A binder that pairs with the edge of a β-sheet has two chemical tasks: to replace the hydrogen bonds that water makes with the backbone, and to fit its side chains against the neighbouring surface. Here that edge belonged to a DUF424 family protein from Thermoprotei, and the binder was a 64-residue minibinder. All structures and binding outcomes below were computed, not measured.

Target: MTNPLRCYYYPNIALSSTCIVVEERWCYVKVHRKGRDVLVAVCDEALLGREIQAGDLRLRVKEEFYGGVRVRVSEIASYLEEATIVNALGNDVVSELAKLIEVVMDAAVDIGGVLHVQLLLR

Starting binder: MKKPKFYFYLYNAEDGDFDFKPEKVERLETSDAEEAKKIAREIKEEYSKETGKKYVHFLAVLIE

Modelled complex:
Amino acid sequence: MTNPLRCYYYPNIALSSTCIVVEERWCYVKVHRKGRDVLVAVCDEALLGREIQAGDLRLRVKEEFYGGVRVRVSEIASYLEEATIVNALGNDVVSELAKLIEVVMDAAVDIGGVLHVQLLLR
Amino acid sequence: MKKPKFYFYLYNAEDGDFDFKPEKVERLETSDAEEAKKIAREIKEEYSKETGKKYVHFLAVLIE
Repeated sequence: MTNPLRCYYYPNIALSSTCIVVEERWCYVKVHRKGRDVLVAVCDEALLGREIQAGDLRLRVKEEFYGGVRVRVSEIASYLEEATIVNALGNDVVSELAKLIEVVMDAAVDIGGVLHVQLLLR
Repeated sequence: MKKPKFYFYLYNAEDGDFDFKPEKVERLETSDAEEAKKIAREIKEEYSKETGKKYVHFLAVLIE
């Protein structure tokens, strides 16, 4: 058992105390505005600046597109209120969006072991 | 929920871009996600063959 950073004792209430350790996942969010479009580009923290090997292609996760503010994955929902387009790259950010919008996981495409989805909201 | 609408987004992979400027956008004639993925893959492969260029594609879904 990896020690306390990954232990969840909730709901061990019989002991009258509970240890809850939640592993935080981080991502980068960059908002691009162009005319009426508000594109929210979000990617898993680990992906920024890296290359994804998709068959014969090396696809760079560009900082100029995804390299915005570092936020918790759990916070990306707040960016959807203004968004007209969401471009999400990474298993963590795609899974988080799927909690909010059922069809996300069905629509996600696997690119070199990395999930990607694009949502048109408006 | 209405049936999902899927769009095919095509990007030139030689520039290494995942930006918001696709070379081609096309609505797909299906509301089934697996069929949409198959069609998108086929269109990308055919477009690569016709142009001799390398492409990456994304699937987009309209949330109504």

In the starting model, the binder's second strand paired with target Gln118 and Leu120. Each variant was made by mutating the best design so far, and every mutated position belonged to the binder.

## Positions 20 and 56

The first variant had leucine in place of Phe20, a loop residue touching target His32, Lys34, Leu39 and Phe65, and isoleucine in place of Val56, which touched target Leu59. The modelled complex appeared about as stable as the starting one, and neither mutation was kept. Leu20 retained only target Phe65, while Ile56 added target Ile111; the effects may have been small or offsetting.

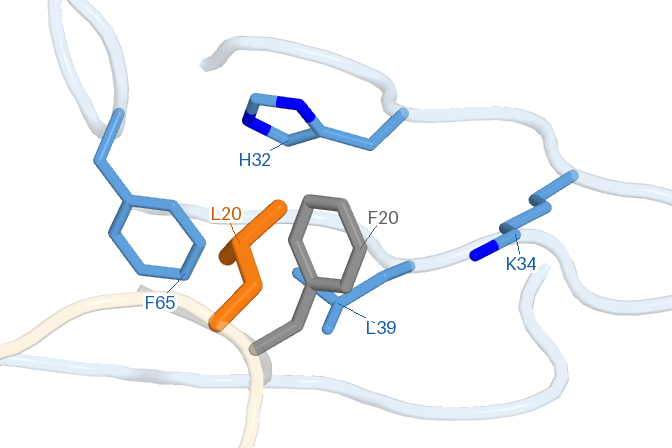
Leucine (orange) in place of Phe20 (gray), with target His32, Lys34, Leu39 and Phe65 (blue). Throughout, dashed lines are the polar contacts of just the one model drawn; the discussion ignores those that don't recur across predictions.

## Positions 15 and 33

Tyrosine went in place of Asp15, which grazed target Lys62, and arginine in place of Ala33, a helix residue against target Asp106. This variant probably bound far less strongly and was dropped. No reliable pose emerged, so crowding by either larger side chain remained conjecture.

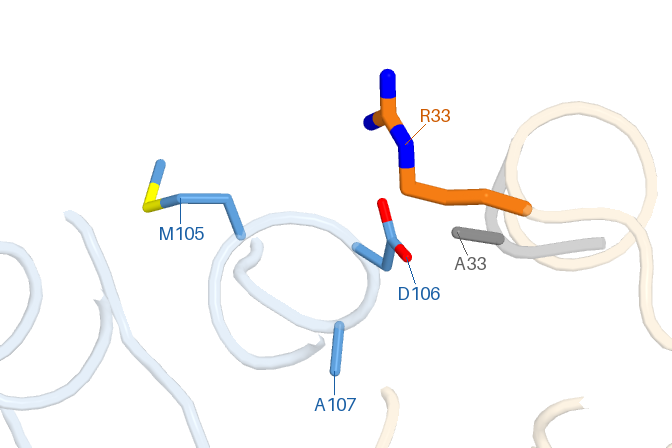
Arginine in place of Ala33, with target Met105, Asp106 and Ala107.

## Position 59

Arginine went in place of Leu59, which lay against target Ala107 and Val109 and paired its backbone with target Gln118. In the model, this rendered the binder far less sticky, and leucine stayed. The binder could not be placed confidently, but a charged group presumably suited this nonpolar patch poorly.

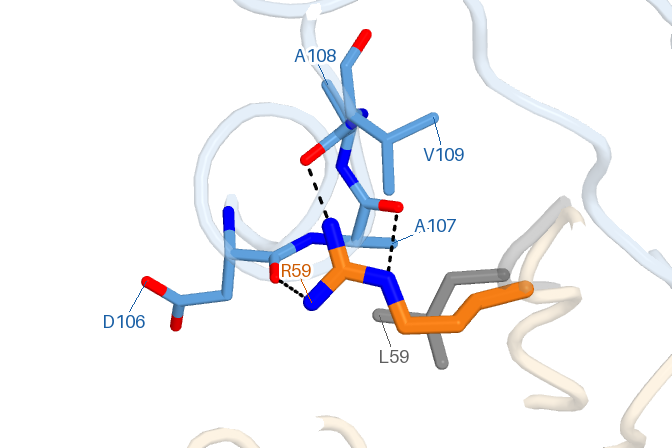
Arginine in place of Leu59, with target Ala107 and Val109.

## Position 20

Methionine went in place of Phe20, whose ring met target His32, Lys34, Leu39 and Phe65. Predicted affinity stayed about level, and phenylalanine remained. Met20 made no lasting contact, suggesting that the ring's contacts had been worth little.

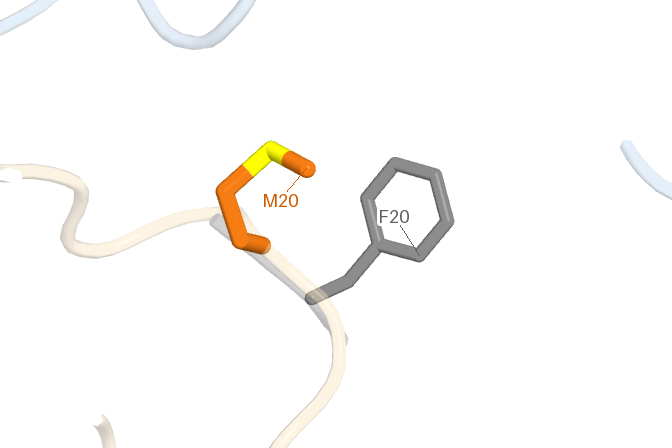
Methionine in place of Phe20, with the old binder overlaid on the new pose and no target residue near enough to draw.

## Positions 58 and 61

The second strand received tyrosine in place of Phe58, which touched target Ile111 and His116, and alanine in place of Val61, which touched target Val103 and Ala107 and paired with the target strand. On this prediction, binding would be far weaker, and both were discarded. No trustworthy pose showed why; a buried hydroxyl or lost nonpolar packing could each have contributed.

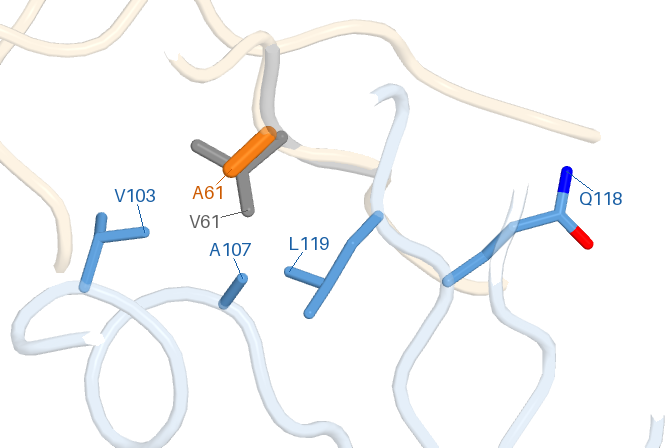
Alanine in place of Val61, with target Val103, Ala107, Gln118 and Leu119.

## Positions 9 and 57

Asparagine went in place of Tyr9, which brushed target Gln118 and Leu120, and tyrosine in place of His57, which lacked a stable contact. Carrying both, the modelled complex appeared more stable, and this became the best design so far. Asn9 only grazed target Gln118, while Tyr57 rested on target Val109. Covering that valine may have helped, although neither mutation was tested alone.

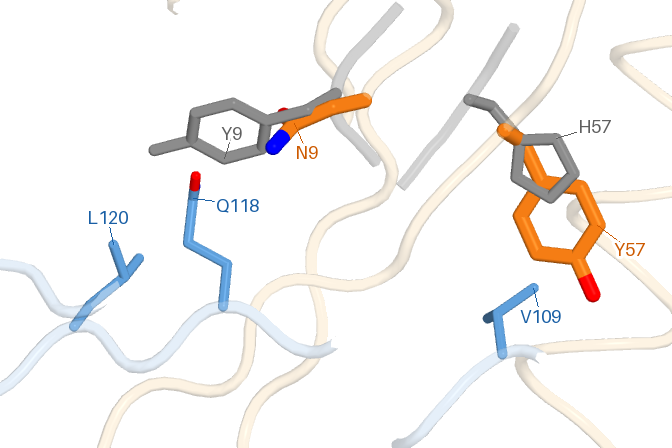
Asparagine in place of Tyr9 and tyrosine in place of His57, with target Val109, Gln118 and Leu120.

## Positions 9 and 17

Next came histidine in place of Asn9, near target Gln118, and glutamine in place of Asp17, which formed a salt bridge with target Lys62. The variant was predicted to bind about as strongly and was set aside. His9 hydrogen-bonded to target Gln118, and Gln17 reached target Leu59 and the Arg60 backbone, perhaps balancing the lost charge pair.

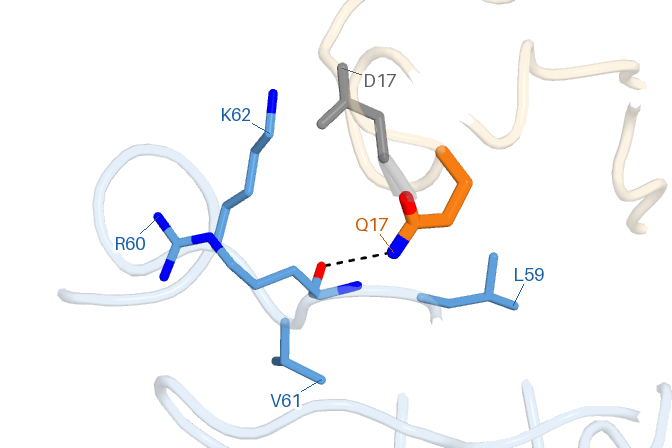
Glutamine in place of Asp17, with target Leu59, Arg60 and Lys62.

## Positions 6 and 63

Threonine went in place of Phe6, which covered target Ala107, and valine in place of Ile63, which touched target Ile101 and Leu121. Computed affinity fell sharply, and neither was kept. Val63 preserved the old contacts, but Thr6 held none, and binder Pro4 and Leu59 lost target Val103 and Ala107, respectively. Looser packing on the target helix was a plausible cause, though the mutations were not separated.

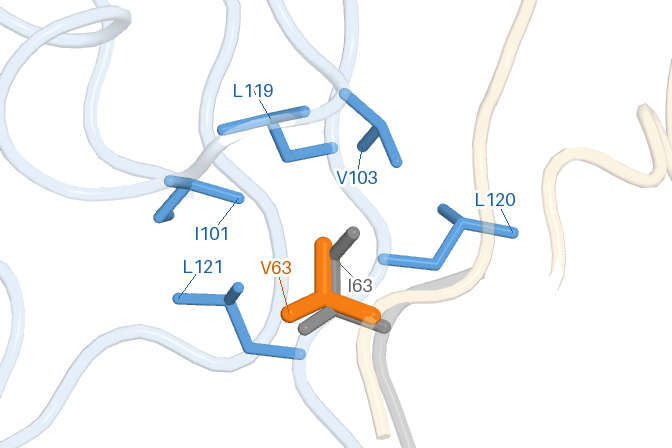
Valine in place of Ile63, with target Ile101, Leu119, Leu120 and Leu121.

## Position 25

Phenylalanine went in place of Val25, a loop residue with no consistent target contact. On this prediction, binding would be stronger, and the mutation was carried forward. Phe25 only skimmed target Leu120, so the contacts did not readily explain the gain.

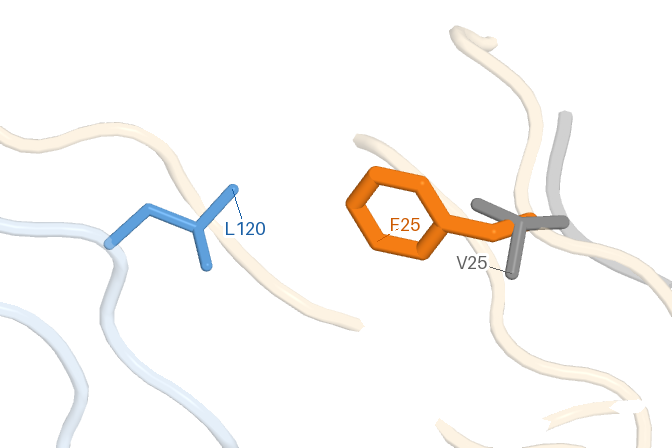
Phenylalanine in place of Val25, with target Leu120.

## Position 56

This variant had leucine in place of Val56, which met target Leu59 and Ile111. The modelled complex appeared about as stable as the best design so far, so valine stayed. Leu56 exchanged target Ile111 for target Leu57, apparently an even trade of nonpolar partners.

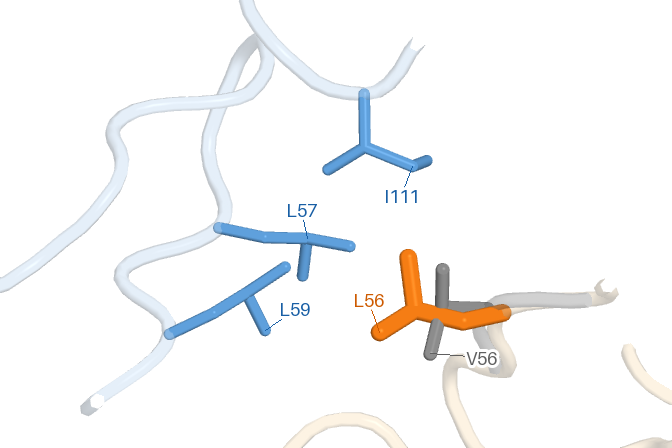
Leucine in place of Val56, with target Leu57, Leu59 and Ile111.

## Positions 58 and 59

Tyrosine went in place of Phe58, then touching target Val109, Ile111 and His116, and asparagine in place of Leu59, on target Ala107 and Val109. The variant was expected to bind far less strongly and was dropped. Tyr58 lost target Val109, while Asn59 lost target Ala107 and the backbone pairing with Gln118. Added polarity at either position may have unseated the strand.

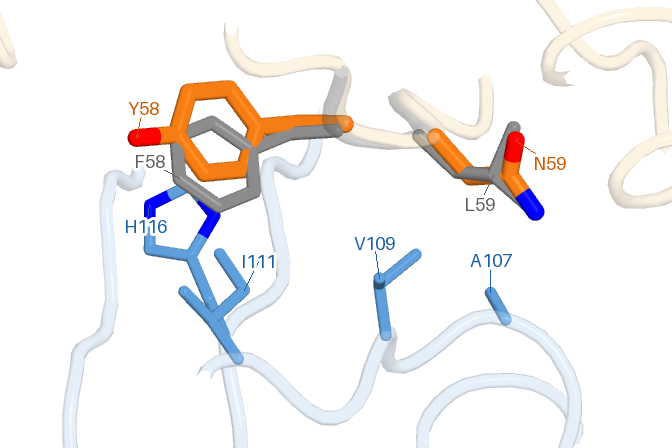
Tyrosine in place of Phe58 and asparagine in place of Leu59, with target Ala107, Val109, Ile111 and His116.

## Positions 54, 55 and 57

Glycine went in place of Lys54, tryptophan in place of Tyr55 and phenylalanine in place of Tyr57. Lys54 had salt-bridged target Asp56 and touched target Leu57, which Tyr55 grazed; Tyr57 had covered target Val109. The modelled binder was about as sticky as before, and none was adopted. Phe57 still covered that valine, suggesting that the hydroxyl, like the lost salt bridge, was dispensable.

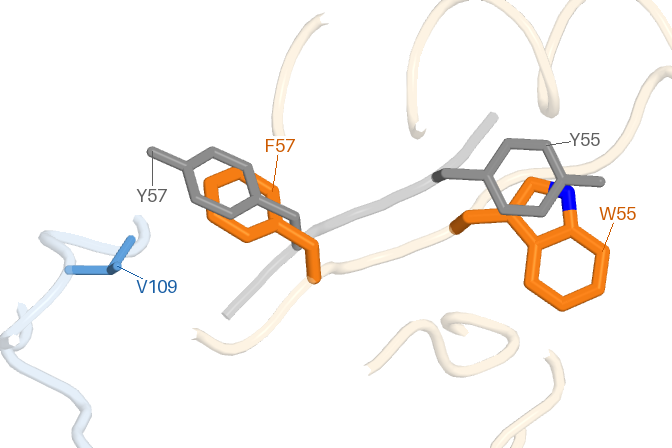
Phenylalanine in place of Tyr57 and tryptophan in place of Tyr55, with target Val109.

## Position 60

Glutamine went in place of Ala60, which sat against target Gln118 and Leu120. Predicted affinity fell, and alanine stayed. Gln60 touched the same residues, but binder Asn9 and Tyr11 lost hydrogen bonds that they had by then made to target Gln118. The longer side chain probably disturbed its neighbours.

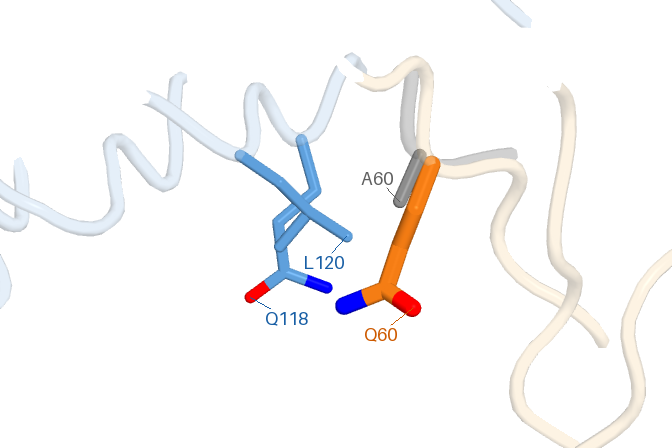
Glutamine in place of Ala60, with target Gln118 and Leu120.

## Positions 19 and 25

Alanine went in place of both Asp19, which touched target Phe65, and Phe25, at the fringe of target Leu120. On this prediction, binding would be little different, and neither was kept. Ala19 made only glancing contact and Ala25 nothing steady, cautioning against attributing the earlier gain at position 25 to ring packing.

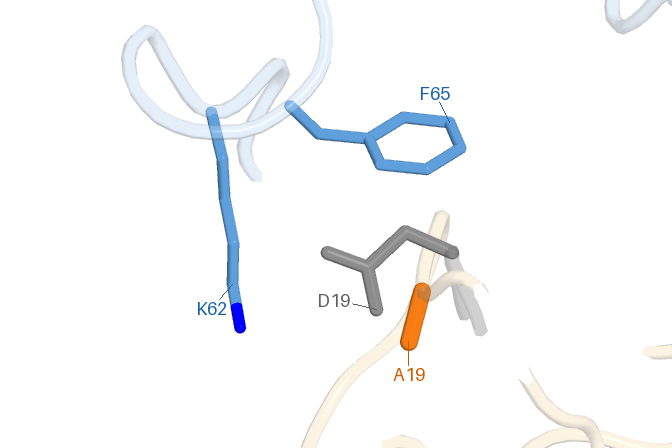
Alanine in place of Asp19, with target Lys62 and Phe65.

## Position 20 revisited

Leucine in place of Phe20, then touching target His32 and Phe65, was now tested alone. The computed complex appeared about as stable as before, and the mutation was left out. Leu20 met target Leu39 and Phe65, again suggesting that no aromatic ring was needed here.

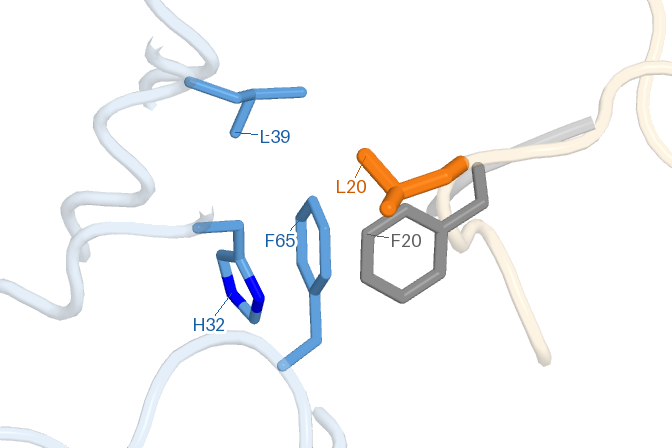
Leucine in place of Phe20, with target His32, Leu39 and Phe65.

## Positions 15 and 20

Threonine went in place of Asp15, by now without a regular contact, and proline in place of Phe20, on target His32 and Phe65. The variant was predicted to bind more strongly, and both were kept. Thr15 grazed target Lys62 and Pro20 made no lasting contact, but binder Phe25 settled onto target Ile85, Gln118 and Leu120. Proline restricts the backbone, so the loop may have been reshaped, though either mutation could have been responsible.

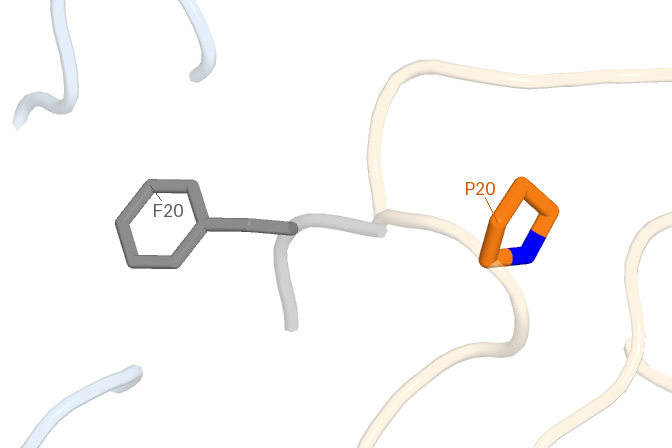
Proline in place of Phe20, with the old binder overlaid on the new pose and no target residue near enough to draw.

## Positions 21, 38 and 56

Phenylalanine went in place of Lys21, arginine in place of Lys38 and leucine in place of Val56. Only the valine had held a steady contact, with target Leu59. In the model, the mutations rendered the binder stickier, and all were kept. Phe21 lay against target Lys34, Asp37 and Leu39, Leu56 added target Leu57, and Arg38 stayed clear. Leu56 alone had earlier been neutral, making the new ring a plausible but unproven contributor.

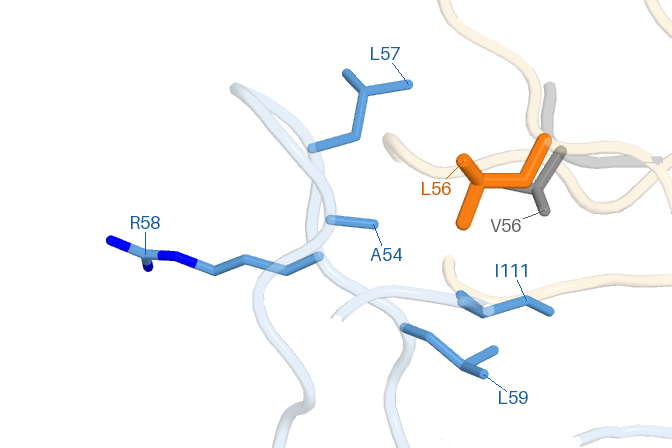
Leucine in place of Val56, with target Leu57, Leu59 and Ile111.

## What the predictions favoured

That last variant was the best overall, with a confidently modelled interface and predicted binding far stronger than at the start. It carried Asn9, Thr15, Pro20, Phe21, Phe25, Arg38, Leu56 and Tyr57.

Final binder: MKKPKFYFNLYNAETGDFDPFPEKFERLETSDAEEAKRIAREIKEEYSKETGKKYLYFLAVLIE

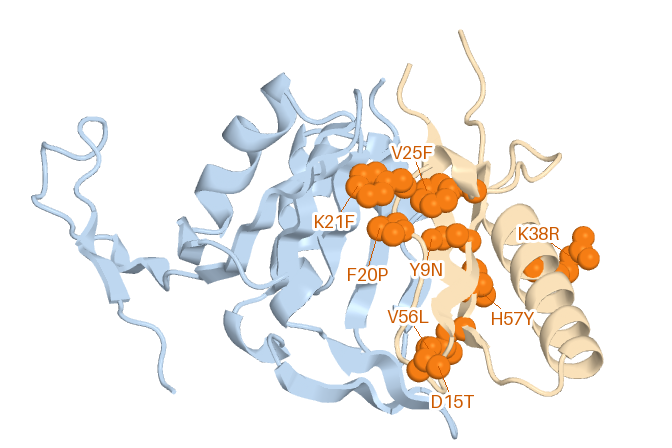
The final complex, with the target pale blue, the binder pale orange and side chains that differ from the start as orange spheres.

The predictions favoured a binder strand paired with target Gln118 and Leu120 and lined with nonpolar side chains: Phe58 toward target Ile111 and His116, Leu59 and Val61 over target Val103, Ala107 and Val109, and a small alanine at position 60. Binder Phe6 and Ile63 extended this surface. Position 57 accepted tyrosine or phenylalanine, and position 56 valine, isoleucine or leucine.

The binder loop was more permissive, especially at position 20, and its favoured form combined Pro20 with aromatic rings at 21 and 25. Individual salt bridges seemed expendable. The predictions argued against charge at binder position 59 and a long polar side chain at 60. From paired mutations only, they also disfavoured added polarity at 58 and 59, smaller residues at 6, 61 and 63, and bulky ones at 15 and 33.